Mutating a nanobody against a Streptomyces GyrI-like protein

The binder covered a helical face of the target, a short loop between the helices and the edge of the neighbouring strands. That surface mixed hydrophobic side chains with exposed backbone and a few charges. The target was a GyrI-like small molecule binding domain-containing protein from Streptomyces, possibly just one domain of it, and the binder was a 120-residue nanobody. All structures and binding effects described here came from prediction, not measurement.

Target: MRYRIVEKEEFRVVGRKARVPLVHEGGNPAIAGFVRGIGPETLGRITALSDQGPAGIVGVSDRLDPSRAEGTELDYHHGVVTCAEAPEDMDVLAVPAGI

Starting binder: QVQLQESGGGLVQAGGSLRLSCAASGSTSRIYVMGWYRQAPGKEREFVAGIFSDGGTEYADSVKGRFTISRDNDTVYLQMNSLKPEDTAVYYCAAFALDDDTDYQVIGYWGQGTQVTVSS

This is the structural model for those sequences.
């Protein structure tokens, strides 16, 4: 890839999502339970969308309550960053370029 | 980092059996699930069987009752019985590990595959 500072393309996180409470400090049991509950069939499908090896599944939060208060809900996406076509049964978060 | 080495593939007649092995090495302490996947020519890779670190198992409908996944420490086995020509594929081992100190990020590792050929 040629050099281009701050040329950010829109990207997608493709995987699964859960609505979870916001936790300011420490681990989030709802997120941990959600992540651990995703089975090997789904994990294999998600990681197969990665163009990189080893495939890293990331967490991205979206739709936070404007207050950001403890216990308010958010969408937590567990997936890979990819330009590949997303299967119809997977959750997609599109992240706008240029922040 | 985790390295996976599959073995046990080969040529077998329909109705026969094979046992695949997948040895995980490296930083294996954070692996929480391992599984077998397969890819036949011209088809997408599909899930075969998986095993969680707590012993829970999952199977694809197409192999349930014929295949058994098991684990001994960092080695996972797939016992394949009553093999059919449609089981012919490259079989891949995968391991999914929790990243570092969080349970939020997962790294997937894949083996290079072992060929299973079932002749009629």

Residues are numbered sequentially along each chain, not by an antibody scheme. Each variant was built on the best design so far, called the parent, and compared with it.

Variant 1. V33I+E58Y changed binder residues in CDR1 and CDR2 that both rested on target P40. Once these mutations were made, the predicted interaction was severely undermined, and the parent stayed. No reliable pose emerged. The larger side chains may have crowded the proline, though neither was tested alone.

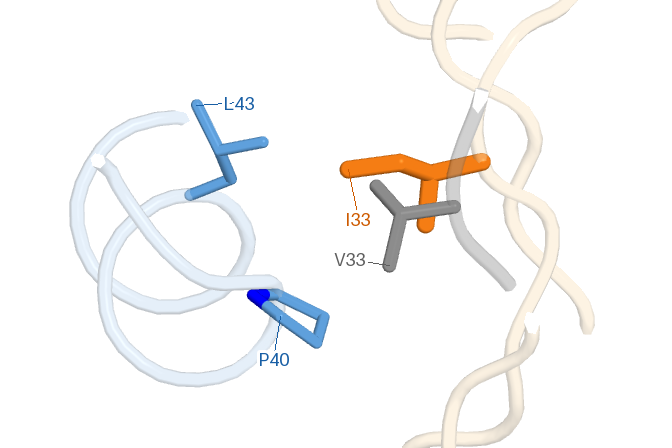
V33I is shown with target P40 and L43, with the old side chain gray, the new one orange and target residues blue. Each close-up shows one of several predicted models, with close polar atoms joined by dashes; the discussion ignores those that don't recur across predictions.

Variant 2. Y32N+G108R replaced a CDR1 tyrosine lying against target R36 and L43, and a CDR3 glycine whose backbone hydrogen-bonded to that of target A55. Binding was expected to fall far below the parent's. The complex could not be modelled with confidence. Losing the ring or accommodating a long, positive side chain could each have been costly.

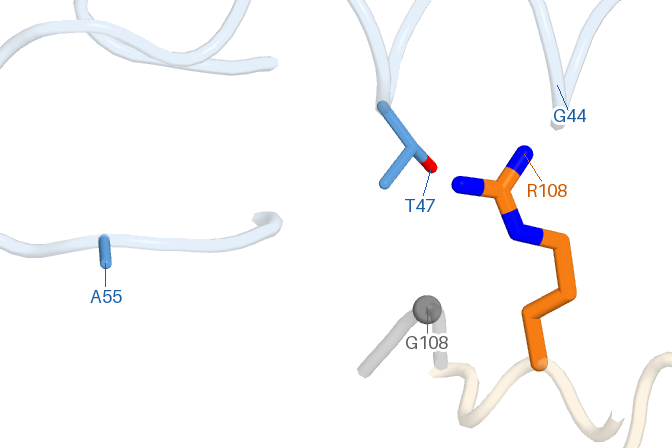
G108R is shown with target G44, T47 and A55.

Variant 3. G50L+I107T altered a CDR2 glycine that grazed target P40 and a CDR3 isoleucine packed against target P54. The variant gave a large predicted loss of affinity and no dependable pose. Leucine may have needed room that glycine left free, while threonine offered less hydrophobic surface.

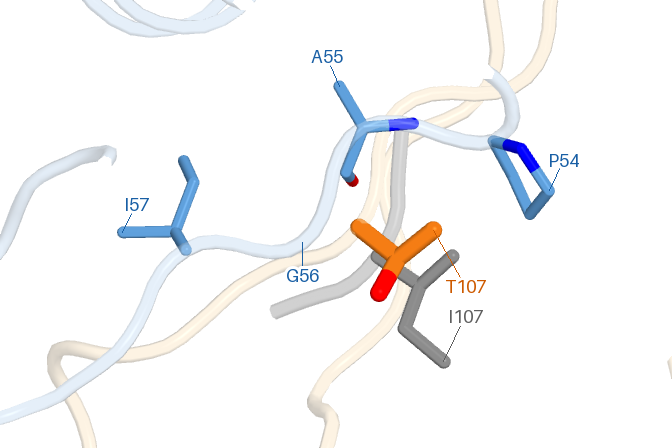
I107T, laid onto the parent's pose, is shown with target P54, A55, G56 and I57.

Variant 4. Y32Q+Y104M removed two binder tyrosines. Y32 lay against target R36 and L43, while Y104 in CDR3 touched target I31 and hydrogen-bonded to the backbone of target N28 and, through its own backbone, to target H78. The pair greatly weakened predicted binding, leaving the pose uncertain. Flexible chains were perhaps poor substitutes for flat, rigid rings.

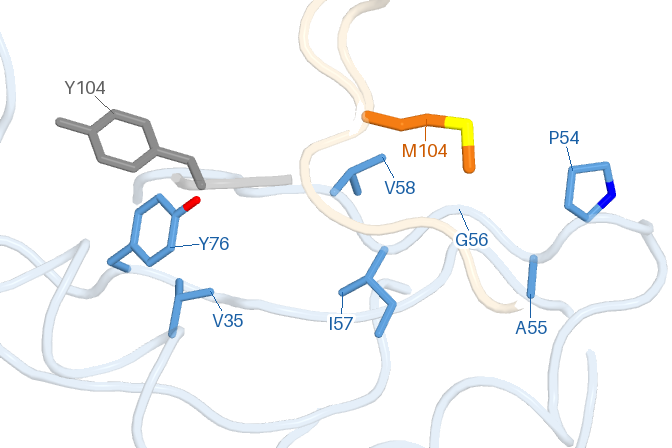
Y104M, laid onto the parent's pose, is shown with target V35, I57, V58 and Y76.

Variant 5. E58D+D103E shortened one binder acid and lengthened another. E58 had rested on target P40, and D103 in CDR3 had formed a salt bridge with target R36. With both in place, the modelled interaction was badly undermined. Binder E103 left the salt bridge to touch target G27 and hydrogen-bond to the backbone of target N28, while binder D58 sat near the like charge of target E41. Keeping a charge did not keep its partner, which may have hurt this parent.

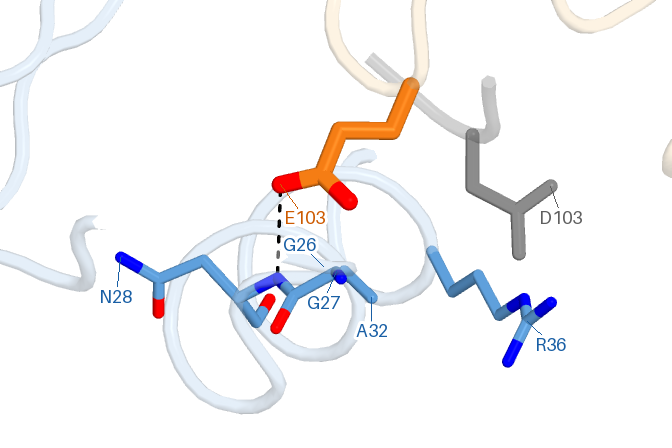
D103E is shown with target G27, N28 and R36.

Variant 6. G50T+F52V changed two CDR2 residues at target P40, which the glycine brushed and the phenylalanine packed against. Binding was expected to decrease sharply relative to the parent. No trustworthy pose was found. Aromatic rings stack well on proline, so valine may have given up a useful contact, and threonine may have added crowding.

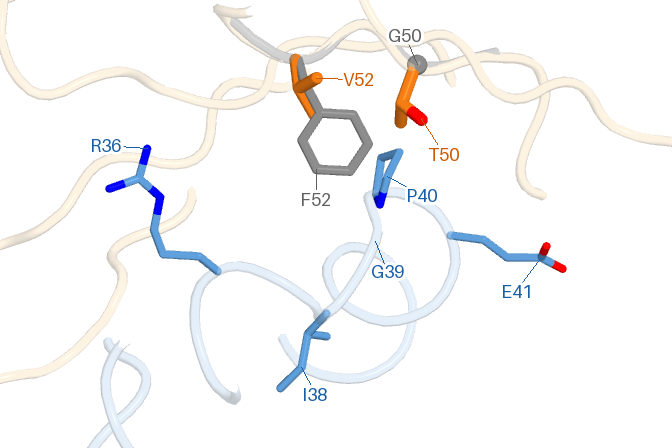
G50T+F52V, laid onto the parent's pose, is shown with target R36, G39, P40 and E41.

Variant 7. Y32F+I107F removed the hydroxyl from the binder ring on target R36 and L43, and enlarged the residue on target P54. The result was a large predicted affinity loss, without a credible pose. The parent's contacts gave no role to that hydroxyl, so they did not explain the outcome, although the bulk of binder F107 was a possible cause.

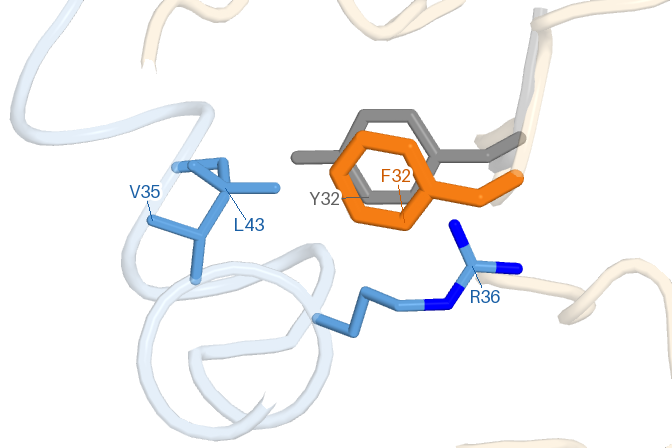
Y32F is shown with target V35, R36 and L43.

Variant 8. G50M+Y109I replaced the binder glycine beside target P40 and a CDR3 tyrosine lying on target P54. Together they strongly weakened predicted binding, and the binder could not be placed reliably. A third side chain at binder position 50 had now accompanied a loss, suggesting that space there was tight.

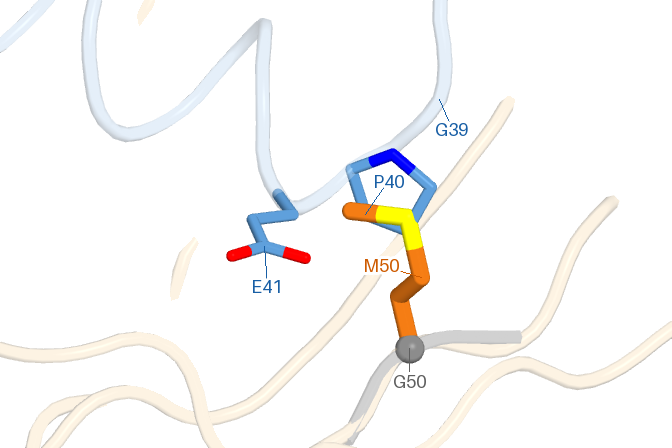
G50M, laid onto the parent's pose, is shown with target G39, P40 and E41.

Variant 9. F52Y+V106I added a hydroxyl to the binder ring on target P40 and enlarged a CDR3 valine. That valine packed against target I57 and H78 and shared a backbone hydrogen bond with I57. Once both were made, the predicted interaction was undermined, and the starting design remained the parent. The new residues kept those contacts, and binder I106 also reached target V35. However, binder D103 lost its salt bridge to target R36, and binder Y104 its bond to target H78. The extra bulk may have nudged CDR3 out of place.

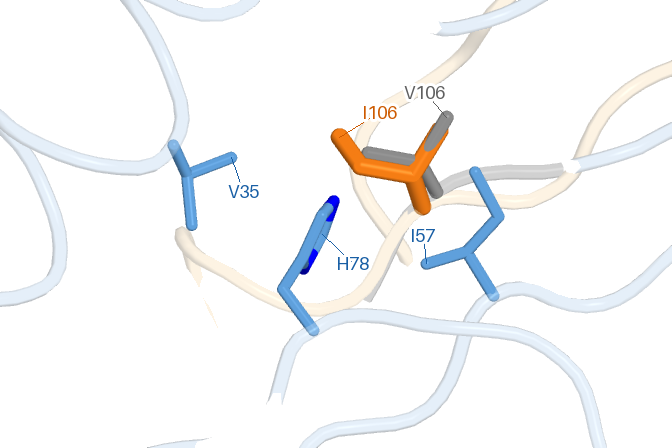
V106I is shown with target V35, I57 and H78.

Variant 10. G108D+Y109D put two acids into CDR3, where the glycine had bonded to the backbone of target A55 and the tyrosine had lain on target P54. Binding was expected to increase, and this variant became the parent. Binder D108 packed against target T47, D109 made no lasting contact, and binder Q105 gained packing on target V58. Binder F96 lost target T47, binder W110 lost target G44, and binder Y104 lost its bond to target H78. No new salt bridge appeared, so a better seating of the loop was a likelier reason than charge pairing.

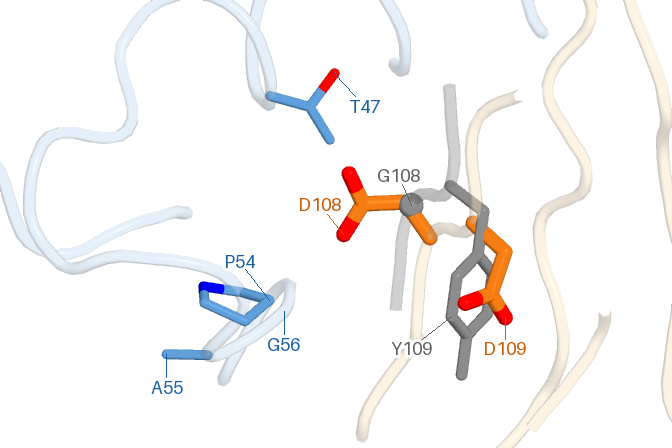
G108D+Y109D is shown with target T47, P54, A55 and G56.

Variant 11. G50M+E58V changed the CDR2 glycine that skimmed target P40 and the glutamate resting on it. The variant brought a large predicted loss of affinity and no convincing pose. The new parent seemed no more able to house methionine at position 50, though the valine could also have been responsible.

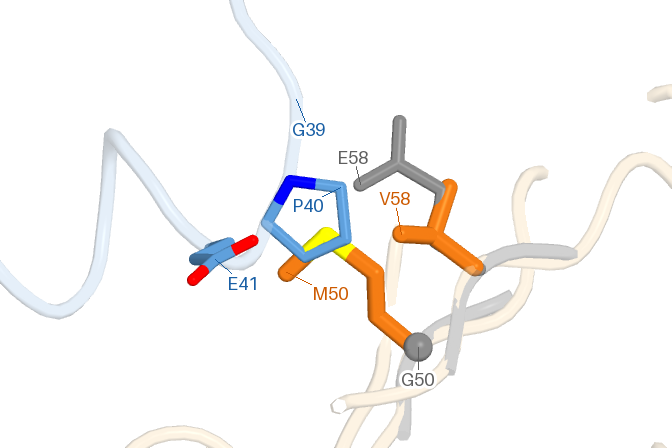
G50M+E58V, laid onto the parent's pose, is shown with target G39, P40 and E41.

Variant 12. Y32L+L98H replaced the binder tyrosine on target R36 and a CDR3 leucine that only brushed target V35 and R36. The pair greatly weakened predicted binding, and the pose shifted. Binder L32 now touched target A32 and V35, and binder H98 touched target I31 and A32. Binder D54 gained a salt bridge to target R36, but binder Y104, Q105 and V106 lost contacts with target N28, V58 and H78, respectively. The new contacts apparently could not make up for a dislodged CDR3.

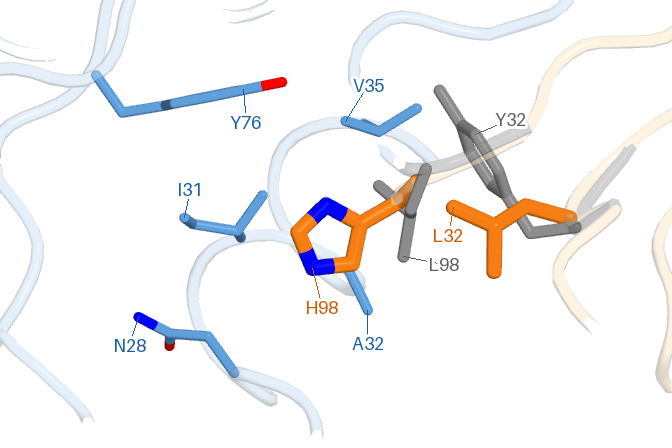
Y32L+L98H, with the parent laid onto the new pose, is shown with target I31, A32 and V35.

Variant 13. Y104W+Q105F enlarged neighbouring CDR3 residues. Y104 had touched target I31 and bonded to the backbone of target N28, while Q105 had touched target V58 and bonded to the backbone of target A55. After these mutations, the modelled interaction was heavily undermined. The pose moved, and both rings only grazed the target, W104 at V58 and G59 and F105 at I57. Binder V106 lost its backbone bond to target I57, and binder D108 left target T47. The rings were probably too bulky for this strand edge.

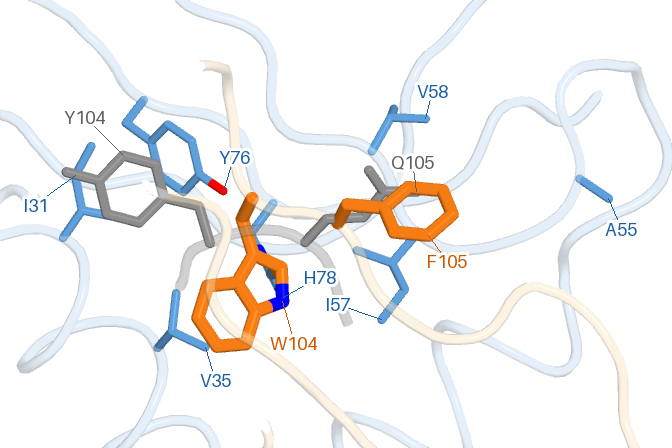
Y104W+Q105F is shown with target I31, A55, I57, V58 and H78.

Variant 14. F52W+L98F enlarged the binder ring on target G39 and P40 and the leucine that lightly touched target V35 and R36. Binding was expected to rise above the parent's, and both mutations were carried forward. Binder W52 kept its packing and added a hydrogen bond to the backbone of target R36, while binder F98 packed against target V35 and R36. Binder E58 gained a bond to the backbone of target E41, despite their like charges, and binder Q105 lost target V58. The larger rings plausibly filled loose space along the helix.

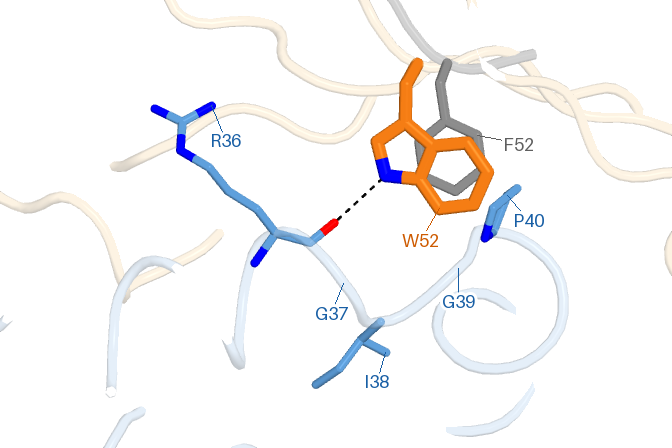
F52W is shown with target R36, G37, G39 and P40.

Variant 15. W52F+E58D reverted the binder tryptophan, which covered target G39 and P40 and bonded to target R36. It also shortened the glutamate that touched target P40 and bonded to target E41. Predicted affinity was about level, and the parent was retained. Binder F52 packed only on P40, and D58 scarcely reached it. Both hydrogen bonds thus looked dispensable, hinting that F98 mattered more in the previous gain, although relief of repulsion from target E41 could have masked a cost.

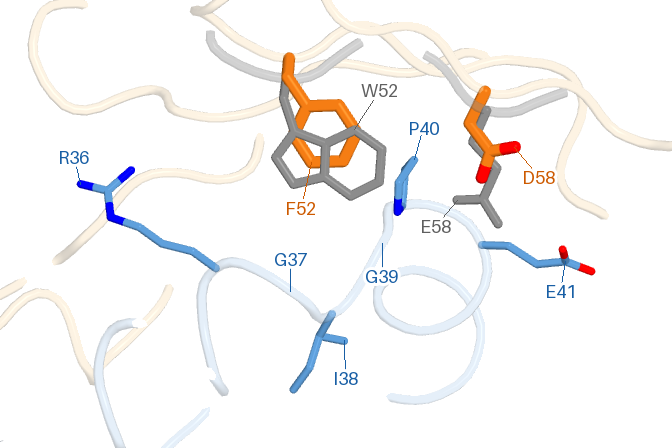
W52F+E58D is shown with target R36, G39, P40 and E41.

Variant 16. E58F+V106I replaced the binder glutamate at target P40 and E41 and the valine seated on target I57 and H78. The combination severely weakened predicted binding, and no pose was dependable. This second loss involving V106I suggested a snug site, but the ring at position 58 might also have interfered.

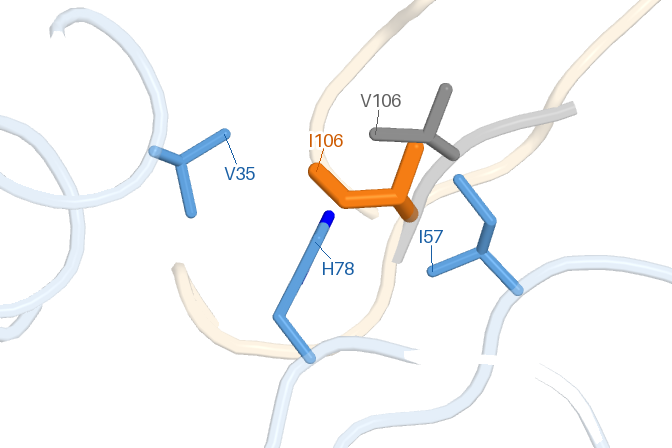
V106I is shown with target V35, I57 and H78.

Variant 17. E58Y+D108G changed the same binder glutamate and removed the aspartate resting on target T47. Once these were made, the predicted interaction was much weaker. Binder Y58 packed against and hydrogen-bonded to target E41, and binder Y104 gained a backbone bond to target Y76, but G108 held no stable contact. Losing the support at target T47 may have outweighed those additions, or the tyrosine may itself have fitted poorly.

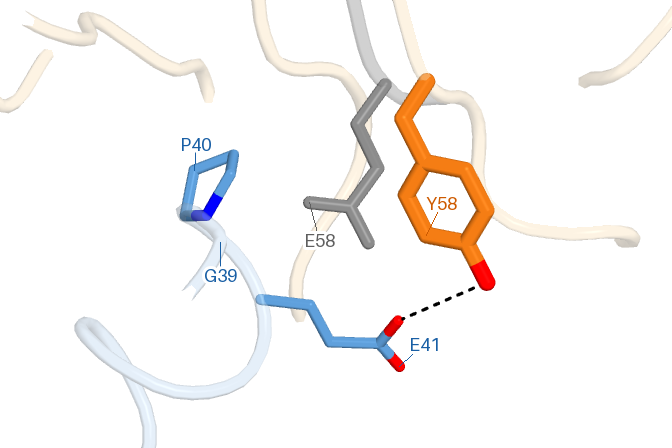
E58Y is shown with target G39, P40 and E41.

Variant 18. F96I+Y104I exchanged two CDR3 rings for branched side chains. F96 had packed on target L43, and Y104 had touched target I31 while its backbone bonded to target H78. Binding was expected to drop steeply, and the pose was unresolved. Isoleucine kept the hydrophobic character but probably lacked the shape needed at one or both sites.

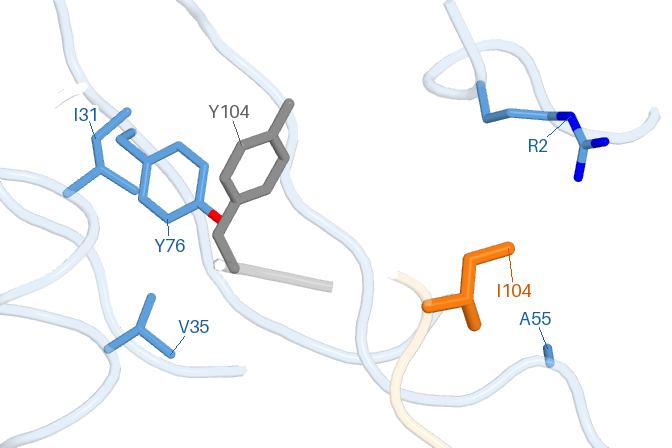
Y104I, laid onto the parent's pose, is shown with target I31, V35, A55 and Y76.

Variant 19. Y32F+D108G trimmed the binder tyrosine on target R36 and the aspartate on target T47. The outcome was a large predicted affinity loss with no reliable pose. Both mutations had appeared in earlier losses with other partners, so either could have been the cause.

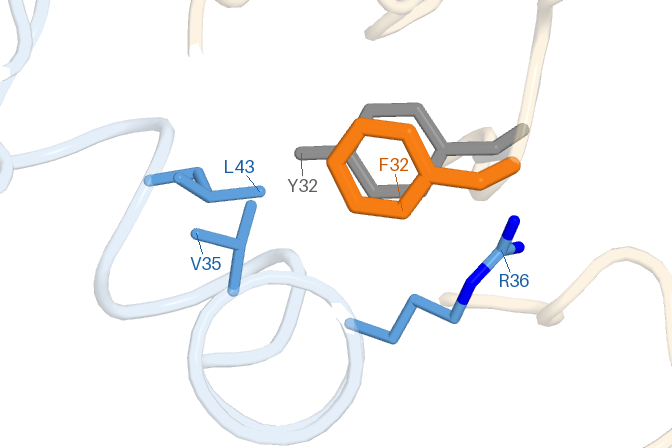
Y32F is shown with target V35, R36 and L43.

The best design was variant 14, carrying F52W+L98F+G108D+Y109D. It had a confidently modelled interface and was predicted to bind far better than the start.

Final binder: QVQLQESGGGLVQAGGSLRLSCAASGSTSRIYVMGWYRQAPGKEREFVAGIWSDGGTEYADSVKGRFTISRDNDTVYLQMNSLKPEDTAVYYCAAFAFDDDTDYQVIDDWGQGTQVTVSS

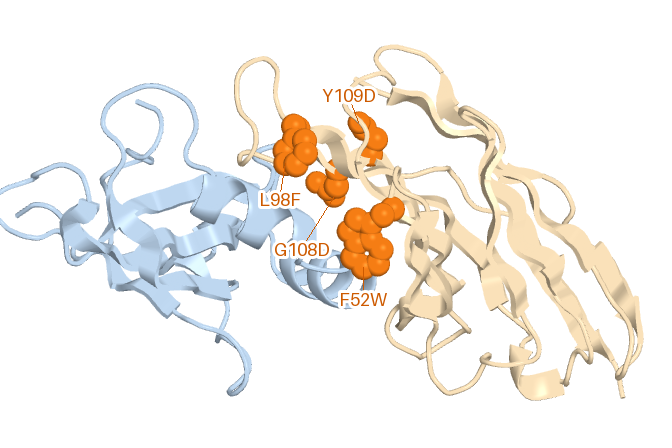
The final complex is shown with the target pale blue, the binder pale orange and the side chains that differ from the start as orange spheres.

Because mutations always came in pairs, the preferences at single positions remain inferences. On the helical face, the predictions favored aromatic cover: binder Y32 on target R36, F98 on target V35 and R36, F96 on target L43, and tryptophan or phenylalanine at binder position 52 on target P40. Binder V33, F47 and E58 also surrounded that proline, while framework Y37 and R45 hydrogen-bonded to the backbone of target P40 and G44, respectively.

Toward the strands, the predictions favored binder Y104 against target I31 and H78, a compact V106 paired with the backbone of target I57, and the D108 and D109 pair, with D108 on target T47. They argued against any side chain tried at binder position 50, hydrophobic or aromatic residues at 58, replacing Y32 or Y104, and added bulk at 104 to 106. Overall, they favored filling space along the helix while keeping CDR3 seated on the strand edge.